Side-chain edits to a minibinder against a Streptomyces WXG100 protein

The target was a WXG100 family type VII secretion target from Streptomyces.

Target sequence: MAHTLDELVAMQRAADQARNRVEELRDSFGPPAHHTWTDVQTDTYETAWRAWRDLARDVQAAVTRYAKDEEKPRNAVEEEVRRTARHPPPAP

Starting binder sequence: MSREEIKESLEVIFDLFNTLFHLYEKLFKAIDEGDEEEIKEIADDIEEFQEIIEILTNDFAKALN

This is the structural model for those sequences.
Amino acid sequence: MAHTLDELVAMQRAADQARNRVEELRDSFGPPAHHTWTDVQTDTYETAWRAWRDLARDVQAAVTRYAKDEEKPRNAVEEEVRRTARHPPPAP
Amino acid sequence: MSREEIKESLEVIFDLFNTLFHLYEKLFKAIDEGDEEEIKEIADDIEEFQEIIEILTNDFAKALN
Repeated sequence: MAHTLDELVAMQRAADQARNRVEELRDSFGPPAHHTWTDVQTDTYETAWRAWRDLARDVQAAVTRYAKDEEKPRNAVEEEVRRTARHPPPAP
Repeated sequence: MSREEIKESLEVIFDLFNTLFHLYEKLFKAIDEGDEEEIKEIADDIEEFQEIIEILTNDFAKALN
């Protein structure tokens, strides 16, 4: 399915939120090199990480397709999407 | 995977490594300029791209089997 640039940005924002959740859990549980995580903590972290992983894959595939369809360099598309996603979406 | 799918996946991986290289270059410039906020942002980007590259290279290796 073809995506618009706005849809890519929305996908990137969702991936960024998922990555922030992973980081929050890592910060809350403490680095695993210095802390023994419980089974529940490990399962919670891995679930969050898999959610981010799946979104990151989707973003990369969508960026690749969009760049081909628009005949733009892939790295330029990715940079624009990430830069735009760092800013909050416009108010309705 | 078809031969074309393999080549396309490899091109994506190469593009991600090129992006990572550019991020290190940007980091070098940000350090020279003393822009502490940009240094932090670039470092976060570098870490994220390293994780994405790991994901996609692992997926690629599995798809070859």

All structures and outcomes were computed rather than measured, with each effect drawn from a comparison of predicted interfaces.

Trial 1 made the edit I52N in the binder's second helix, where the isoleucine rested against target W52 and Q60. The modelled interaction got much weaker, and the starting sequence remained the working design. The variant could not be placed reliably on the target, so its contacts were unknown. A small polar amide was probably a poor substitute for hydrocarbon beside a tryptophan ring.

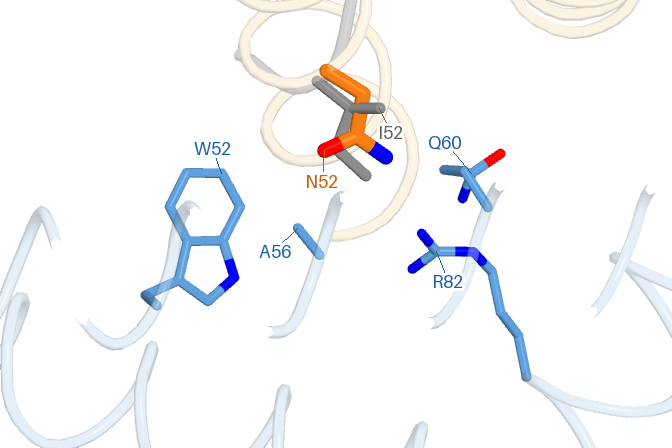
I52N is laid onto the earlier design's pose near target W52 and Q60, with the old side chain in gray, the new one in orange and target residues in blue. Each close-up shows one of several predicted models, with close polar atoms joined by dashes; the text counts only contacts that most of the models share.

Trial 2 combined F49H/I55P/L56R in the second helix. Binder F49 had lain against target E78 and R82, I55 against target W49, W52 and R53, and L56 against target Q60. Together the edits were predicted to impair binding severely, and they were dropped. No dependable arrangement of the complex emerged. Proline was a natural suspect because it breaks a helix's backbone hydrogen bonding, but its effect could not be separated from the other two.

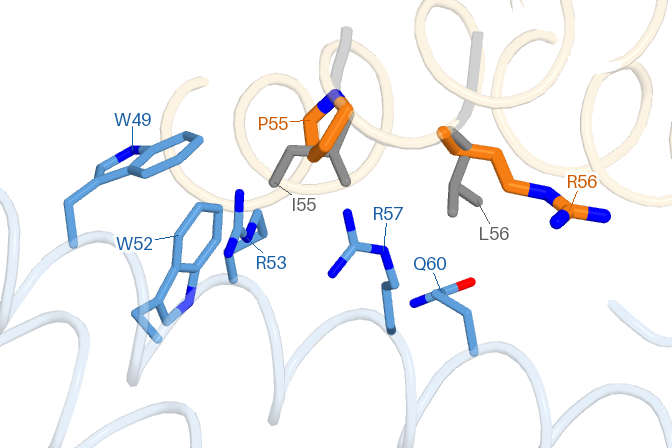
I55P and L56R are overlaid on the earlier pose beside target W49, W52, R53, R57 and Q60.

Trial 3 shortened an acidic side chain with E48D. This second-helix glutamate had formed a salt bridge with target R82 and leaned on target R19, while sitting near the like charge of target D16. By the model, the variant was far less likely to bind, and it was set aside. Its position on the target was uncertain. Aspartate keeps the charge but has one less methylene, which suggested that reaching the arginines mattered as well as being negative.

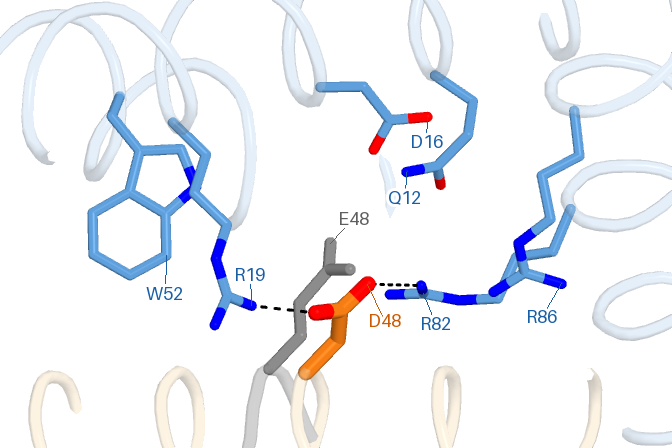
E48D is shown among target D16, R19, W52, R82 and R86.

Trial 4 tested K26R/E48Q/D59W. All three original residues had made salt bridges: binder K26, in the first helix, with target E79, binder E48 with target R82, and binder D59 with target R57. The set was expected to reduce affinity sharply and was not kept. The prediction gave no trustworthy contacts. Removing two negative charges that faced arginines was a plausible cause, although no single edit could be blamed.

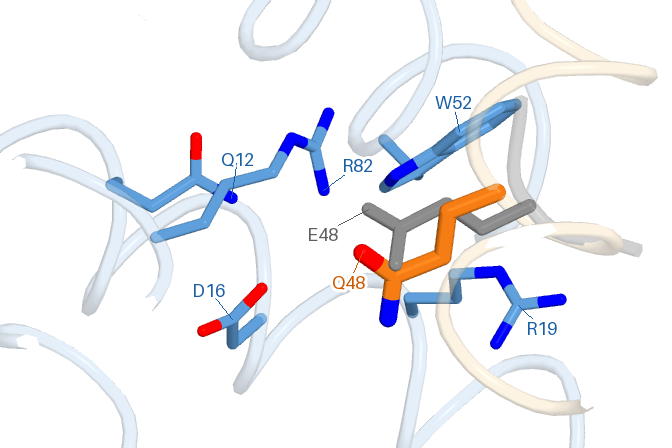
E48Q is superimposed on the earlier pose near target D16, R19, W52 and R82.

Trial 5 introduced I55Y where the binder's isoleucine nestled among target W49, W52 and R53. The variant underperformed in silico, so I55 stayed. The model did not settle on a placement. Tyrosine can pair well with tryptophan or arginine, but its long, rigid ring may not have fitted a space that suited a compact side chain.

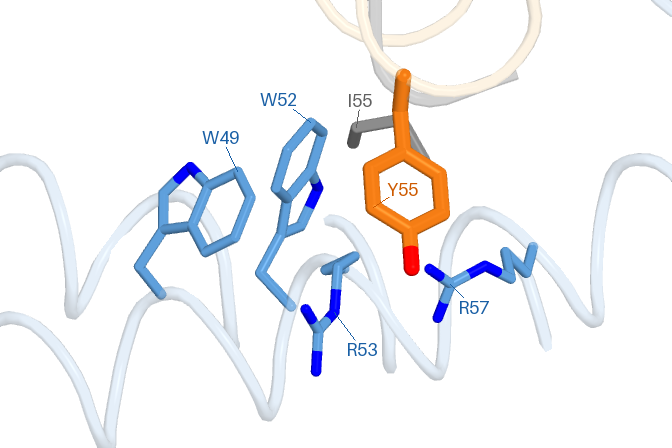
I55Y is laid onto the earlier pose with target W49, W52, R53 and R57.

Trial 6 made the edit I52V, trimming one carbon from the binder side chain that touched target W52 and Q60. Predicted binding fell steeply, and the working design was unchanged. No reliable bound structure was available to inspect. Since valine is also hydrophobic and branched, greasiness alone seemed insufficient, and isoleucine's extra length probably helped it meet the target surface.

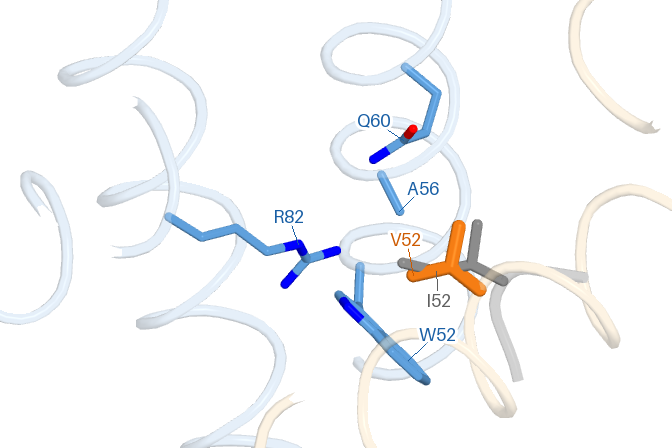
I52V is shown beside target W52, A56, Q60 and R82.

Trial 7 brought together T19I/I52L/L56G. Binder T19, in the first helix, had only grazed target N75, while I52 touched target W52 and Q60, and L56 also touched that glutamine. The modelled interaction weakened, and the edits were discarded. The new contacts could not be established. Leucine branches differently from isoleucine, and glycine both removes a side chain and tends to loosen a helix, so either might have contributed, as might T19I.

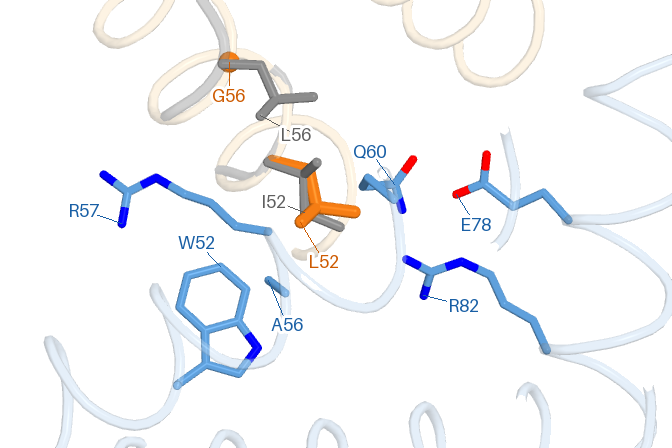
I52L and L56G are overlaid on the earlier pose near target W52, A56, R57 and Q60.

Trial 8 enlarged a first-helix residue with V12I. The valine had sat against target T64 and R74. This edit was predicted to impair binding and was left behind. With the variant's placement in doubt, the cause stayed open, though there may have been little room for another carbon.

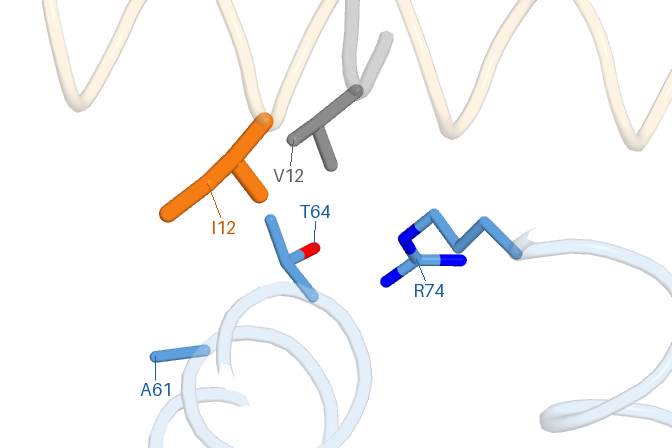
V12I is shown with target A61, T64 and R74.

Trial 9 tested V12D/L16I/F49K. Binder V12 had contacted target T64 and R74, first-helix L16 had brushed target Q60, R74 and E78, and F49 had rested on target E78 and R82. The model judged the combination less likely to bind, and it was not carried forward. It yielded no convincing complex. Two new charges in place of hydrophobic residues might have been costly to bury, but the trial could not say which edit was responsible.

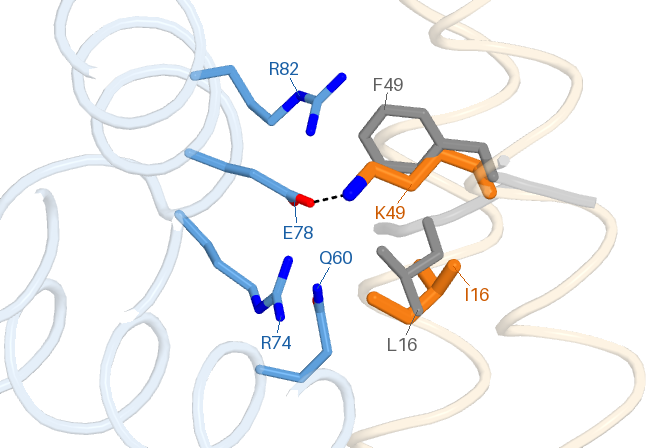
F49K and L16I are shown near target Q60, R74, E78 and R82.

Trial 10 made the edit I52Q at the binder's contact with target W52 and Q60. Affinity was expected to drop, though less drastically than with asparagine or valine, and isoleucine was retained. The bound geometry was again unresolved. Glutamine's greater length may have preserved some contact that the shorter residues lost. Taken together, the variants suggested that this position depended on reach and shape as well as hydrophobicity.

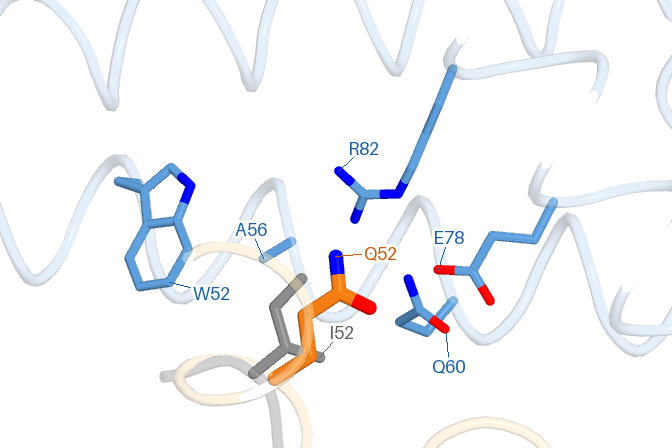
I52Q is superimposed on the earlier pose beside target W52, A56, Q60, E78 and R82.

Trial 11 introduced L16N in the first helix, where leucine had made only glancing contact with target Q60, R74 and E78. The modelled interaction got much stronger, and this variant became the working design. Binder N16 formed a hydrogen bond to target Q60. On the other helix, binder E51 gained a salt bridge with target R26 and a hydrogen bond to target W49. The leucine had probably offered little in such polar surroundings, whereas an amide could pair with the glutamine. The gains at E51 hinted that the binder as a whole also sat a little differently.

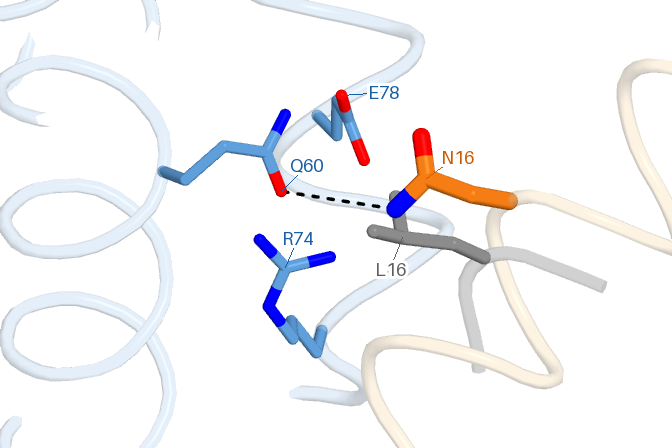
L16N is shown with target Q60, R74 and E78.

Trial 12 applied V12E/E47Y/E48Y to the new working design. Binder V12 had touched target T64 and R74, and second-helix E47 had made a salt bridge with target R26. Binder E48 had bridged to target R82 while lying against target R19 and W52. The variant underperformed by a wide margin in silico and was rejected.

Binder E12 now paired with target R74 but no longer touched T64. Binder Y47 hydrogen-bonded to target R26, and Y48 hydrogen-bonded to target Q12 while resting on target R19 and R82. Elsewhere, binder D44 gained salt bridges to those two arginines and E41 met target R86, but binder E8 left target T64 and E51 lost its links to target R26 and W49. The new contacts apparently failed to make up for the old ones, although the cost could not be assigned to one edit.

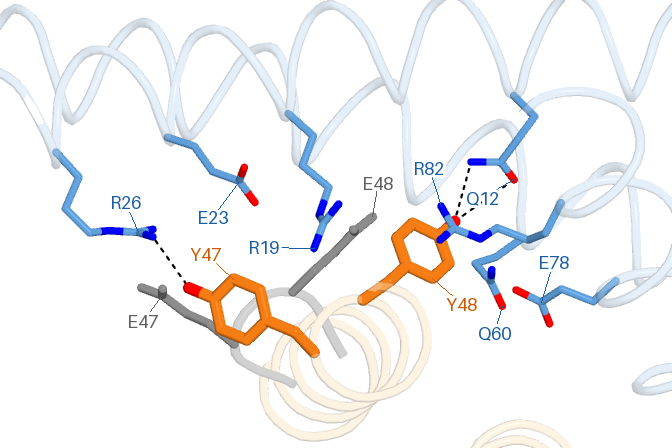
E48Y and E47Y are shown among target Q12, R19, E23, R26 and R82.

Trial 13 made the edit F49K alone. In the working design, this second-helix phenylalanine lay against target R82. The edit was predicted to improve binding and was carried forward alongside L16N. Binder K49 formed a salt bridge with target E78, despite the nearby positive charge of target R82, and binder E8 gained a salt bridge with target K68. The attraction to the glutamate probably outweighed the repulsion. The same lysine had been part of the losing set in trial 9, so that loss may have come from its companion edits or from the absence of binder N16. An edit rejected in a group could still be useful in another background.

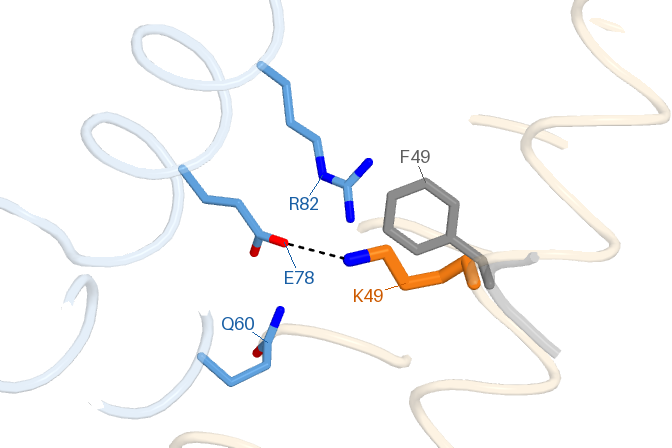
F49K is shown beside target Q60, E78 and R82.

Trial 14 combined E8A/D45E/E51N. Binder E8 had touched target T64 and paired with target K68, and D45 had paired with target R86. Binder E51 had made salt bridges with target R19 and R26, a hydrogen bond to target W49 and a contact with target W52. These edits were expected to reduce affinity, and none was kept.

Binder A8 had no lasting contact, E45 kept the bridge to target R86, and N51 retained only the contact with target W52. Binder D44 picked up a salt bridge to target R19, and D15 gained one to target R74 while nearing the like charge of target E78. The lost polar contacts at binder positions 8 and 51 seemed the likeliest explanation, though neither edit was tested alone.

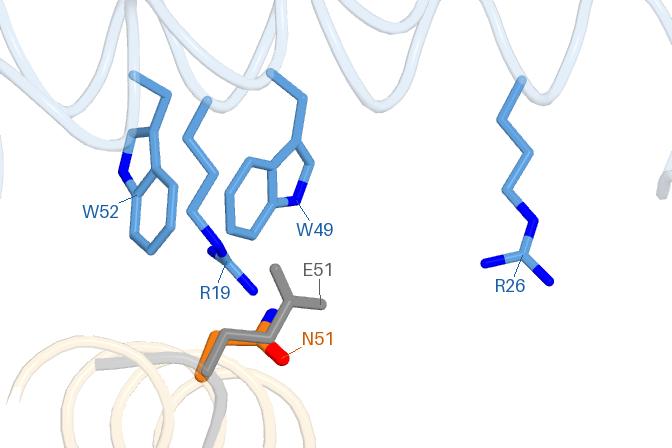
E51N is shown with target R19, R26, W49 and W52.

Trial 15 tested E25K/D32K/T57I, the first two in the binder's first helix and the third in its second. None of the original residues had made sustained contact with the target. The variant outperformed the working design in silico and replaced it. The new side chains also stayed clear of the target. Binder D15, however, gained a salt bridge with target R74 and a contact with target N75, while coming close to the negative target E78, and binder I55 lost a contact with target R57. The contacts did not clearly explain the result. An indirect effect of overall charge or helix stability was possible, and the credit belonged to the three edits as a group.

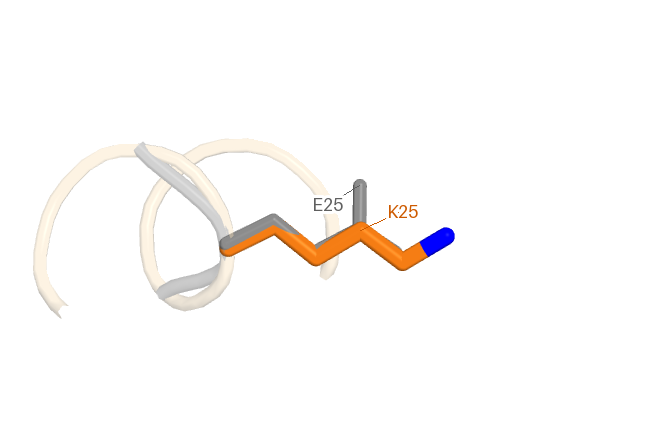
E25K is shown on the binder, with no target residue close enough to be drawn.

Trial 16 introduced L56R in the second helix, where the leucine by now only skimmed target Q60. The variant was far less likely to bind, by the model, and leucine was retained. No credible placement on the target was found. A bulky positive side chain may have been unwelcome near target R57, or the leucine may have supported the binder's own packing. Light contact with the target evidently did not mean that a position was free to change.

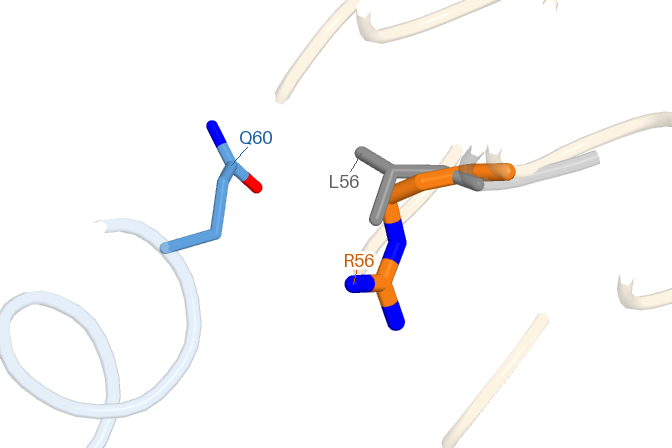
L56R is shown next to target Q60.

The best design overall was the one from trial 15, carrying L16N/E25K/D32K/F49K/T57I, and it was predicted to bind far better than the start.

Final binder sequence: MSREEIKESLEVIFDNFNTLFHLYKKLFKAIKEGDEEEIKEIADDIEEKQEIIEILINDFAKALN

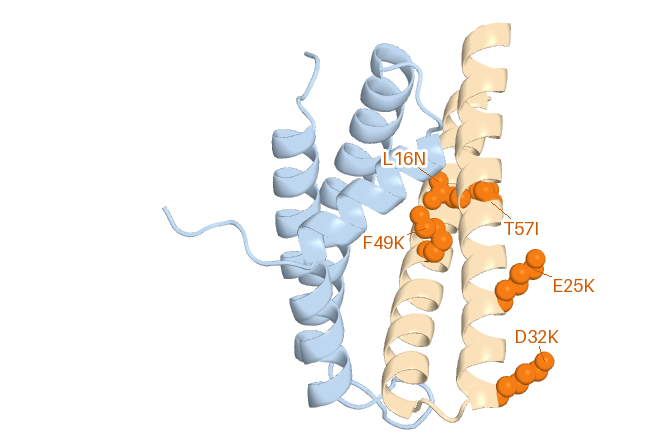
The whole final complex is shown with the target in pale blue, the binder in pale orange and the side chains that differ from the start as orange spheres.

The predictions favored a closely fitted hydrophobic center, with binder I52 against target W52 and Q60, and binder I55 against target W49, W52 and R53. Small hydrophobic V12 suited the site by target T64 and R74, and leucine was best left at binder position 56. Beside this center they favored polar residues with specific partners, namely asparagine at binder position 16 for target Q60 and lysine at position 49 for target E78.

Around these, the favored design met the target's positive residues with acidic side chains. Binder E48 paired with target R82, and binder E51 with target R19 while hydrogen-bonding to target W49. Binder E8, D15, D45, E47 and D59 paired with target K68, R74, R86, R26 and R57, respectively, although their separate contributions were not tested.

Single edits argued against shortening binder E48, putting a shorter or polar residue at position 52, enlarging V12 to isoleucine or I55 to tyrosine, and placing arginine at position 56. Less directly, the combined edits suggested that predicted binding was best served by keeping proline and glycine out of the second helix and by preserving the acidic residues that faced the target's arginines.